User: The target is a DUF4399 domain-containing protein from Nitrospinota, possibly just one domain of it: MEPKVTITEPANKAKIFSPVKVCMEVGGITVEPAKKGVNPGKGHHHILFSSLPVDLSQPIGKAEIHMGGGSACQTFELDPSRHVIIALFADGKHIPIKPIVTDRVMITVK

The starting nanobody, numbered sequentially along the chain: EVQLVESGGGVVQPGGSLRLSCVASRIIVSLLVMAWYRQTPGNQRDWLATIWGGSYQDYADSVKGRFTVSRDNAKNTVYLQMNSLRPEDTALYYCRDLFDDYWGQGTLVTVSS

Backbone model:
Amino acid sequence: MEPKVTITEPANKAKIFSPVKVCMEVGGITVEPAKKGVNPGKGHHHILFSSLPVDLSQPIGKAEIHMGGGSACQTFELDPSRHVIIALFADGKHIPIKPIVTDRVMITVK
Amino acid sequence: EVQLVESGGGVVQPGGSLRLSCVASRIIVSLLVMAWYRQTPGNQRDWLATIWGGSYQDYADSVKGRFTVSRDNAKNTVYLQMNSLRPEDTALYYCRDLFDDYWGQGTLVTVSS
């Protein structure tokens, strides 16, 4: 099965109030804590409110949300605005899996 | 109805070149992560190239230096320029919208003397 990540919450194009719960599910890969190191087919979630990185060979920046404990959900206080939420899967060194394993939703916070 | 339509496949000799096109409707390719795959009978689809953002791109090692992915936003079209073609490049070639997981129907490339 090809590696895949899906943002299951919020729904794409949702119009919702803060706080916003962001949840992800995976297929073809396994979520584990970053402290377990770099293991094939395993990693953890990252949430970006920016854009996808231009260089997938580098660790995801520390300003992005690193879910290094292996959790699948996290809740955010977001200002009323349109937001792009990007899921990006990476190994225990926070380097994105290649080919890229990503998903995106766009929401409006009221 | 989202549609991705590949074209440009055909028969070429080894060492030849082809340019594949993927025309999209009901989605905007410049806002997406677009990718090319290929498939031989009885096998899974193999990833070849991905294009995203301001024309950032990545390639599988097997095609790096020979294939180039590009995008024409005015035509809502993604291209795969294939150079120095080899018999092992014979396959059905697909484009894919990775965010929404849409696939085209594929275009057949045959590399044969």

Expert: All the structures and effects described here come from computation, not measurement.

User: What does L31→F + W52→L do to the nanobody?

Expert: It is predicted to bind worse. In the starting design, our reference, L31 in CDR1 makes a backbone hydrogen bond to target R104. W52 in CDR2 rests against target L52 and L56 and hydrogen-bonds to the backbone of P53. Leucine is smaller and lacks that ring NH, but the variant has no reliable placement, so neither swap can be singled out.

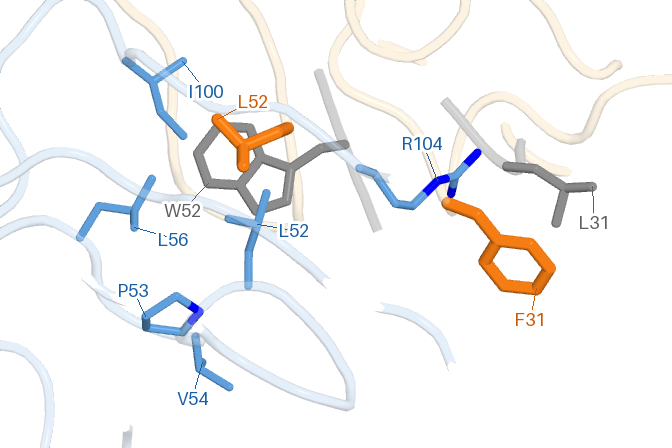
W52→L and L31→F near target L52, P53, L56 and R104, with old side chains gray, new ones orange and target residues blue. These views use one predicted model apiece and draw its polar contacts as dashes; the text counts only contacts that most of the models share.

User: And W52→L + Y59→K?

Expert: Computed binding goes down sharply, and the docking is again uncertain. Binder Y59, in CDR2, has no consistent contact to lose. That suggests this reference depends on tryptophan's broad surface or its hydrogen bond, although the lysine may contribute to the drop.

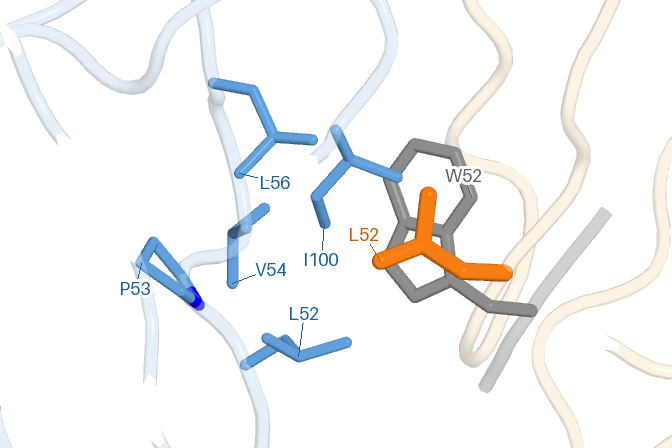
W52→L beside target L52, P53 and L56.

User: What about the remaining pairing, L31→F + Y59→K?

Expert: This variant comes out behind in the prediction. Binder F31 keeps the hydrogen bond to target R104, as a backbone interaction can with a different side chain, and K59 makes no lasting contact. The contacts don't explain the decline.

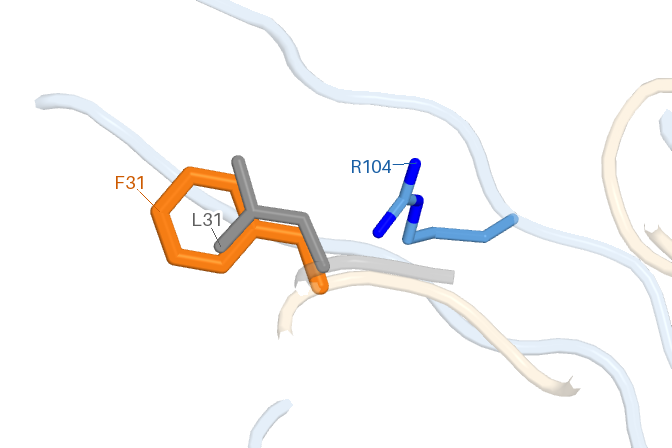
L31→F next to target R104.

User: How does L31→Y + D58→Q fare?

Expert: It is predicted to bind far worse, with no dependable binding position. Binder D58, in CDR2, forms a salt bridge with K98 on a target loop. Glutamine can hydrogen-bond but has no charge, so losing that attraction is a plausible cause. The bulkier residue at 31 could also matter.

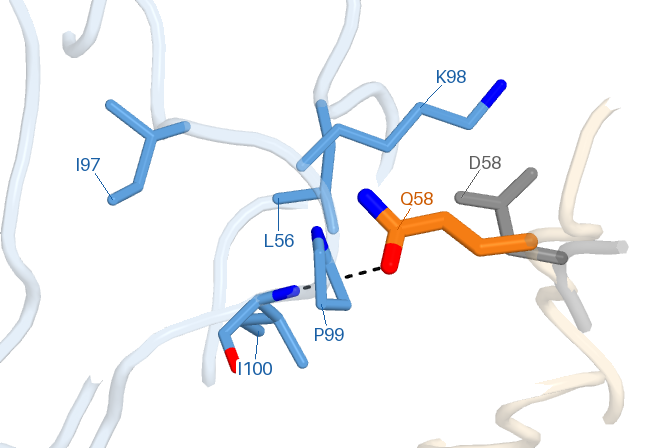
D58→Q near target K98, P99 and I100.

User: What happens with D58→F + R96→K?

Expert: The pair falls far behind in the prediction, and its placement is unclear. Phenylalanine removes the charge facing target K98. Binder R96, in CDR3, forms another salt bridge, with target E2. Lysine stays positive but is shorter and offers fewer hydrogen bonds, so both charge pairs may suffer.

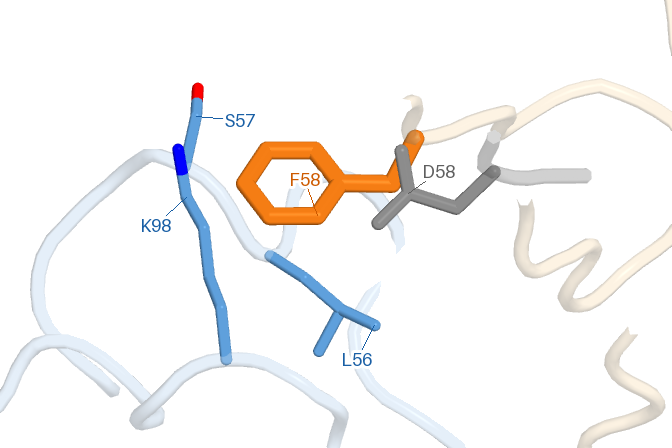
D58→F near target L56, S57 and K98.

User: And V33→I + F99→L?

Expert: Computed binding drops steeply, leaving no trustworthy pose. Binder F99, in CDR3, lies against the target strand at T102, D103 and R104, while V33 in CDR1 only grazes target L52 and I100. Leucine may cover the strand less well than a flat ring, or the extra carbon at 33 may crowd its neighbors.

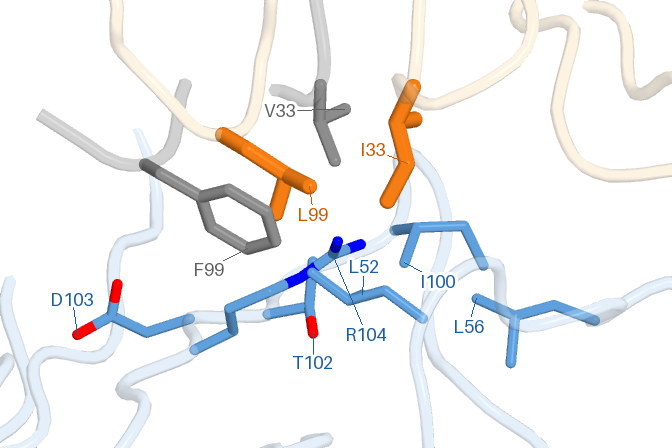
F99→L and V33→I with target L52, I100 and T102 to R104.

User: What does D58→S + R96→K give?

Expert: A variant predicted to bind much worse, with no settled docking. Small, polar serine cannot replace the salt bridge to target K98 any more than phenylalanine can. Both variants also carry R96→K, however, so the loss cannot be assigned to position 58 alone.

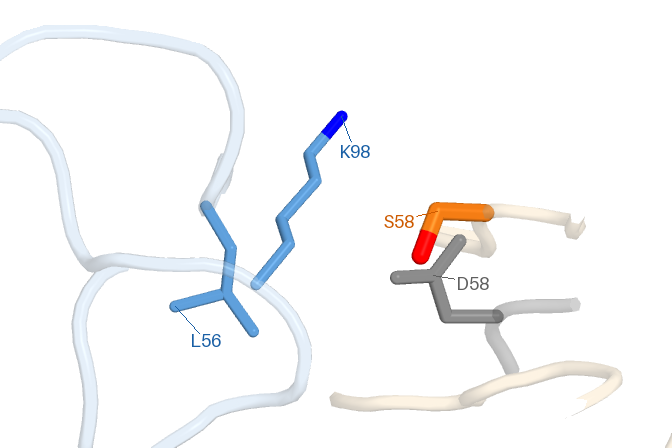
D58→S near target L56 and K98.

User: How about L32→I + R96→K?

Expert: Computed binding goes down. Binder K96 still forms the salt bridge with target E2, and I32 in CDR1 brushes target R104 as leucine does, so the contacts show no clear cause. The milder decline suggests that replacing D58 adds to the damage in the other K96 variants.

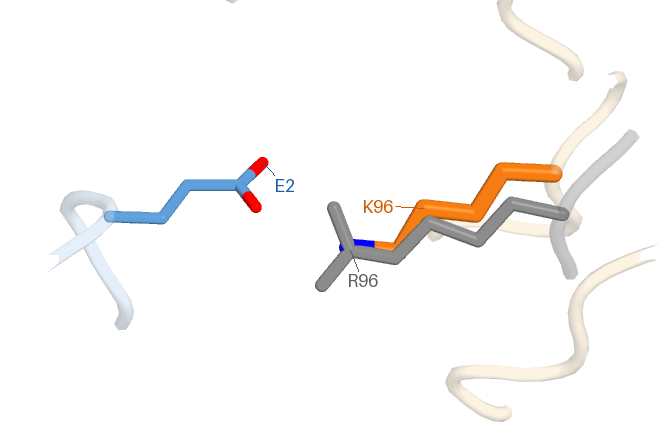
R96→K beside target E2.

User: What is the effect of D58→E + F99→Q?

Expert: It comes out far behind in the prediction and cannot be placed reliably. Glutamate keeps the negative charge for target K98 but extends it by one carbon. Glutamine replaces the ring on the target's T102 to R104 strand with a flexible polar group. Altered reach, lost packing or both could be responsible.

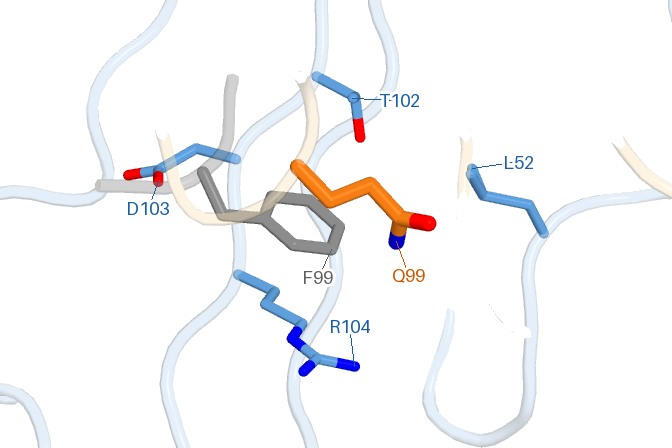
F99→Q near target L52, T102, D103 and R104.

User: And L32→S + S55→G?

Expert: This variant is predicted to bind better and becomes the reference. Binder position 32 still just skims target R104, and position 55 in CDR2 has no regular contact before or after, so the contacts don't account for the gain. Serine removes a greasy side chain and glycine allows more backbone shapes, which might help the loops settle.

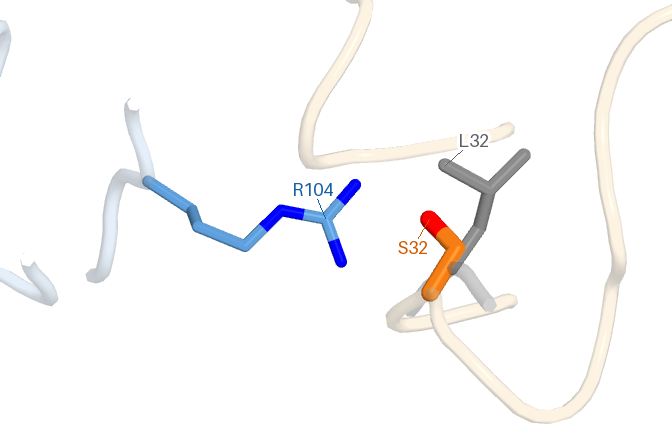
L32→S next to target R104.

User: From there, what does S32→G + T50→S do?

Expert: Computed binding goes down a long way, and the pose becomes uncertain. Binder S32 only grazes target R104, and T50 in CDR2 only grazes target I100. Both swaps trim a side chain, so they may loosen the loops that present the main contacts, though that is an inference.

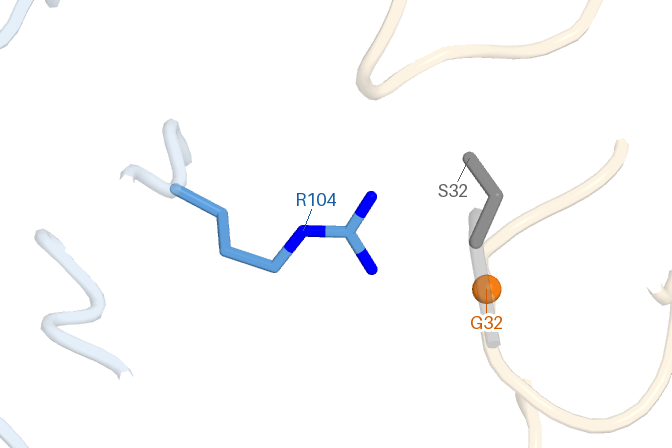
S32→G next to target R104.

User: What about W52→L + Y59→K on the current reference?

Expert: This time the pair comes out ahead in the prediction, and both swaps are carried forward. Binder L52 keeps contact with target L56 but gives up tryptophan's contacts with target L52 and P53, while K59 lightly touches target K98. Binder Y56 moves from target V54 onto D55 and L56, and F99 now reaches target L52.

Neighboring rings thus seem to make up for the smaller side chain. The only sequence difference from the earlier attempt is L32→S + S55→G, so the pair's effect depends on that background.

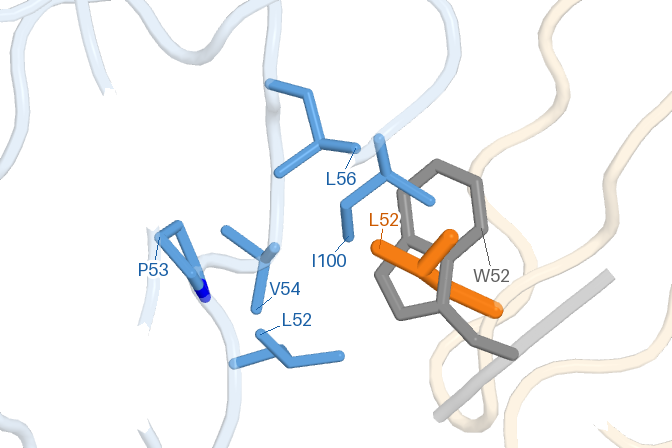
W52→L among target L52, P53, V54 and L56.

User: How does D58→I + F99→Y do?

Expert: It is predicted to bind far worse, with no convincing placement. Binder D58 both nestles against target K98 and pairs with its charge, and isoleucine could supply only the packing. Tyrosine keeps the ring at 99 but adds a hydroxyl, which may fit poorly between target L52 and the strand.

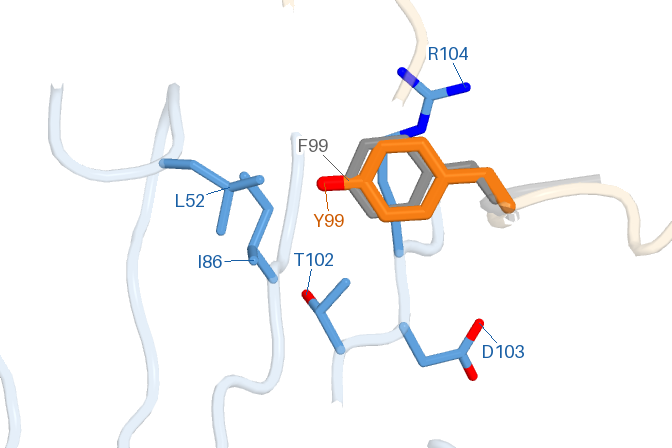
F99→Y near target L52, I86 and T102 to R104.

User: And Y56→D + D101→W?

Expert: The prediction puts it far behind, without a well-defined pose. Binder Y56 covers target D55 and L56, so aspartate removes a ring and brings like charges together. In CDR3, tryptophan eliminates the salt bridge from D101 to K4 on a target strand. Either swap could be costly.

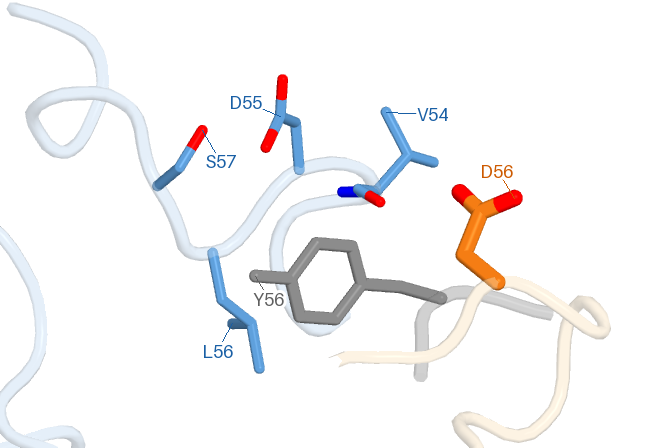
Y56→D beside target V54, D55, L56 and S57.

User: What comes of L31→T + L52→Y?

Expert: Computed binding falls heavily, and the docking is unresolved. Threonine could still make the backbone bond to target R104, though its branching may alter CDR1. Tyrosine may fit poorly where binder L52 meets target L56, but size alone is a doubtful explanation, since the starting design accommodates tryptophan there.

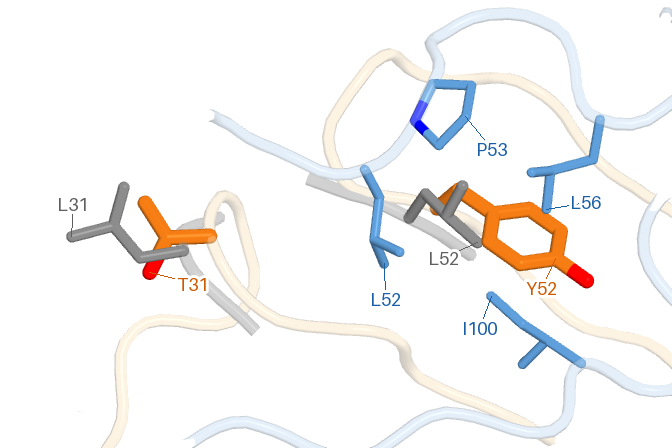
L52→Y and L31→T near target L52, P53, L56 and I100.

User: What about D58→K + F99→I?

Expert: This variant is predicted to bind much worse, and it docks differently. Binder K58 hydrogen-bonds to the backbone of target K62 and E64, while I99 sits against target S50. A positive charge facing target K98, together with loss of the ring on the strand, probably disfavors the original arrangement.

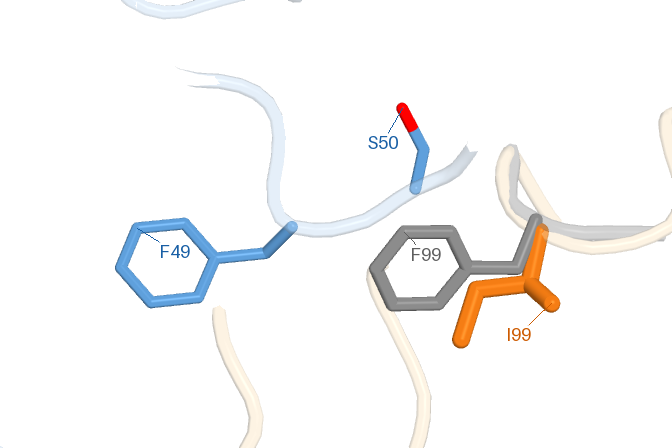
F99→I near target F49 and S50, with the old binder laid onto the new pose.

User: And I28→T + Q57→I?

Expert: Computed binding goes up, making this the reference. Neither binder position, 28 in CDR1 or 57 in CDR2, holds a contact before or after. Elsewhere, framework W47 gains packing against target K98, K59 forms a backbone hydrogen bond with that same lysine, and Y56 regains target V54. The benefit looks indirect, perhaps through loop shape, and cannot be credited to either swap alone.

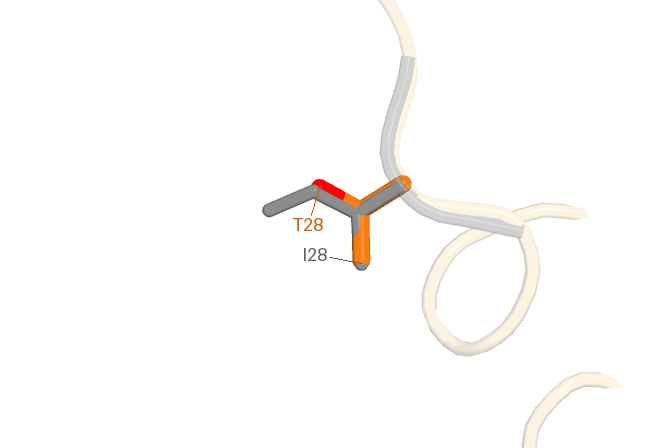
I28→T, with no target residue close enough to be drawn.

User: What does L52→V + R96→H do?

Expert: It comes out far behind in the prediction. In the reference, binder L52 touches both target L52 and L56, but the shorter valine reaches only target L52. Histidine, short and mostly neutral, loses the salt bridge to target E2. Target K98 also loses its hydrogen bond with binder K59 and a salt bridge with framework D61. A new contact between binder L98 and target T102 apparently cannot compensate.

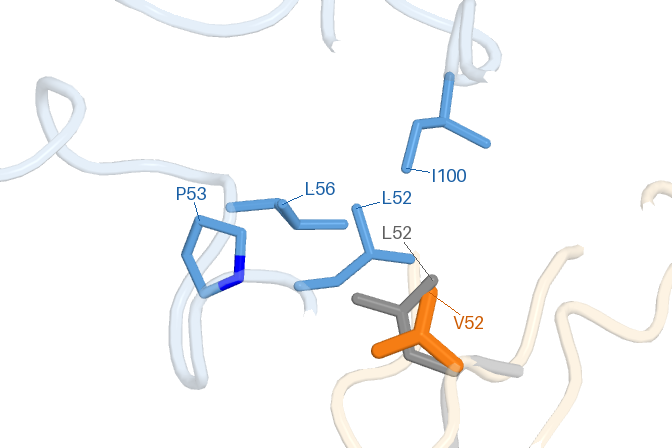
L52→V near target L52, P53, L56 and I100.

User: Which design is best overall, and what does this target want from a binder?

Expert: The best carries I28→T + L32→S + W52→L + S55→G + Q57→I + Y59→K. It is predicted to bind far better than the start, with a confidently modelled interface: EVQLVESGGGVVQPGGSLRLSCVASRITVSLSVMAWYRQTPGNQRDWLATILGGGYIDKADSVKGRFTVSRDNAKNTVYLQMNSLRPEDTALYYCRDLFDDYWGQGTLVTVSS

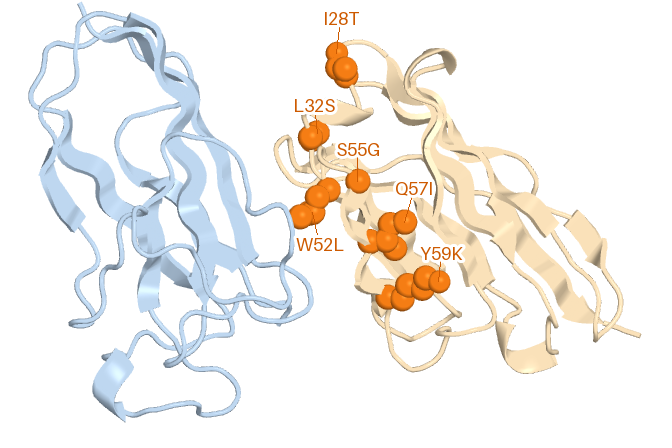
The whole final complex, with the target pale blue, the binder pale orange and side chains that differ from the start as orange spheres.

The predictions favor matching the target's charges. Binder D58 and D61 pair with target K98, supported by W47 packing and a backbone bond from K59. Binder R96 pairs with target E2, which also takes a hydrogen bond from Y37, and D101 pairs with target K4.

They also favor well-fitted hydrophobic surfaces: binder F99 across target L52 and T102 to R104, Y56 along target V54 to L56, and leucine at 52 against the target's two leucines. That last choice helps only together with Y59→K, once S32 and G55 are present. Binder L31 holds target R104 through a backbone bond.

The predicted gains all include swaps at positions with little or no direct contact. Avoid removing the salt bridges, trading away the rings at 56 and 99, or trimming S32 and T50 together. Every variant replacing L31, D58, R96 or F99 is predicted to bind worse, even with a similar residue, although paired swaps leave each position's share uncertain.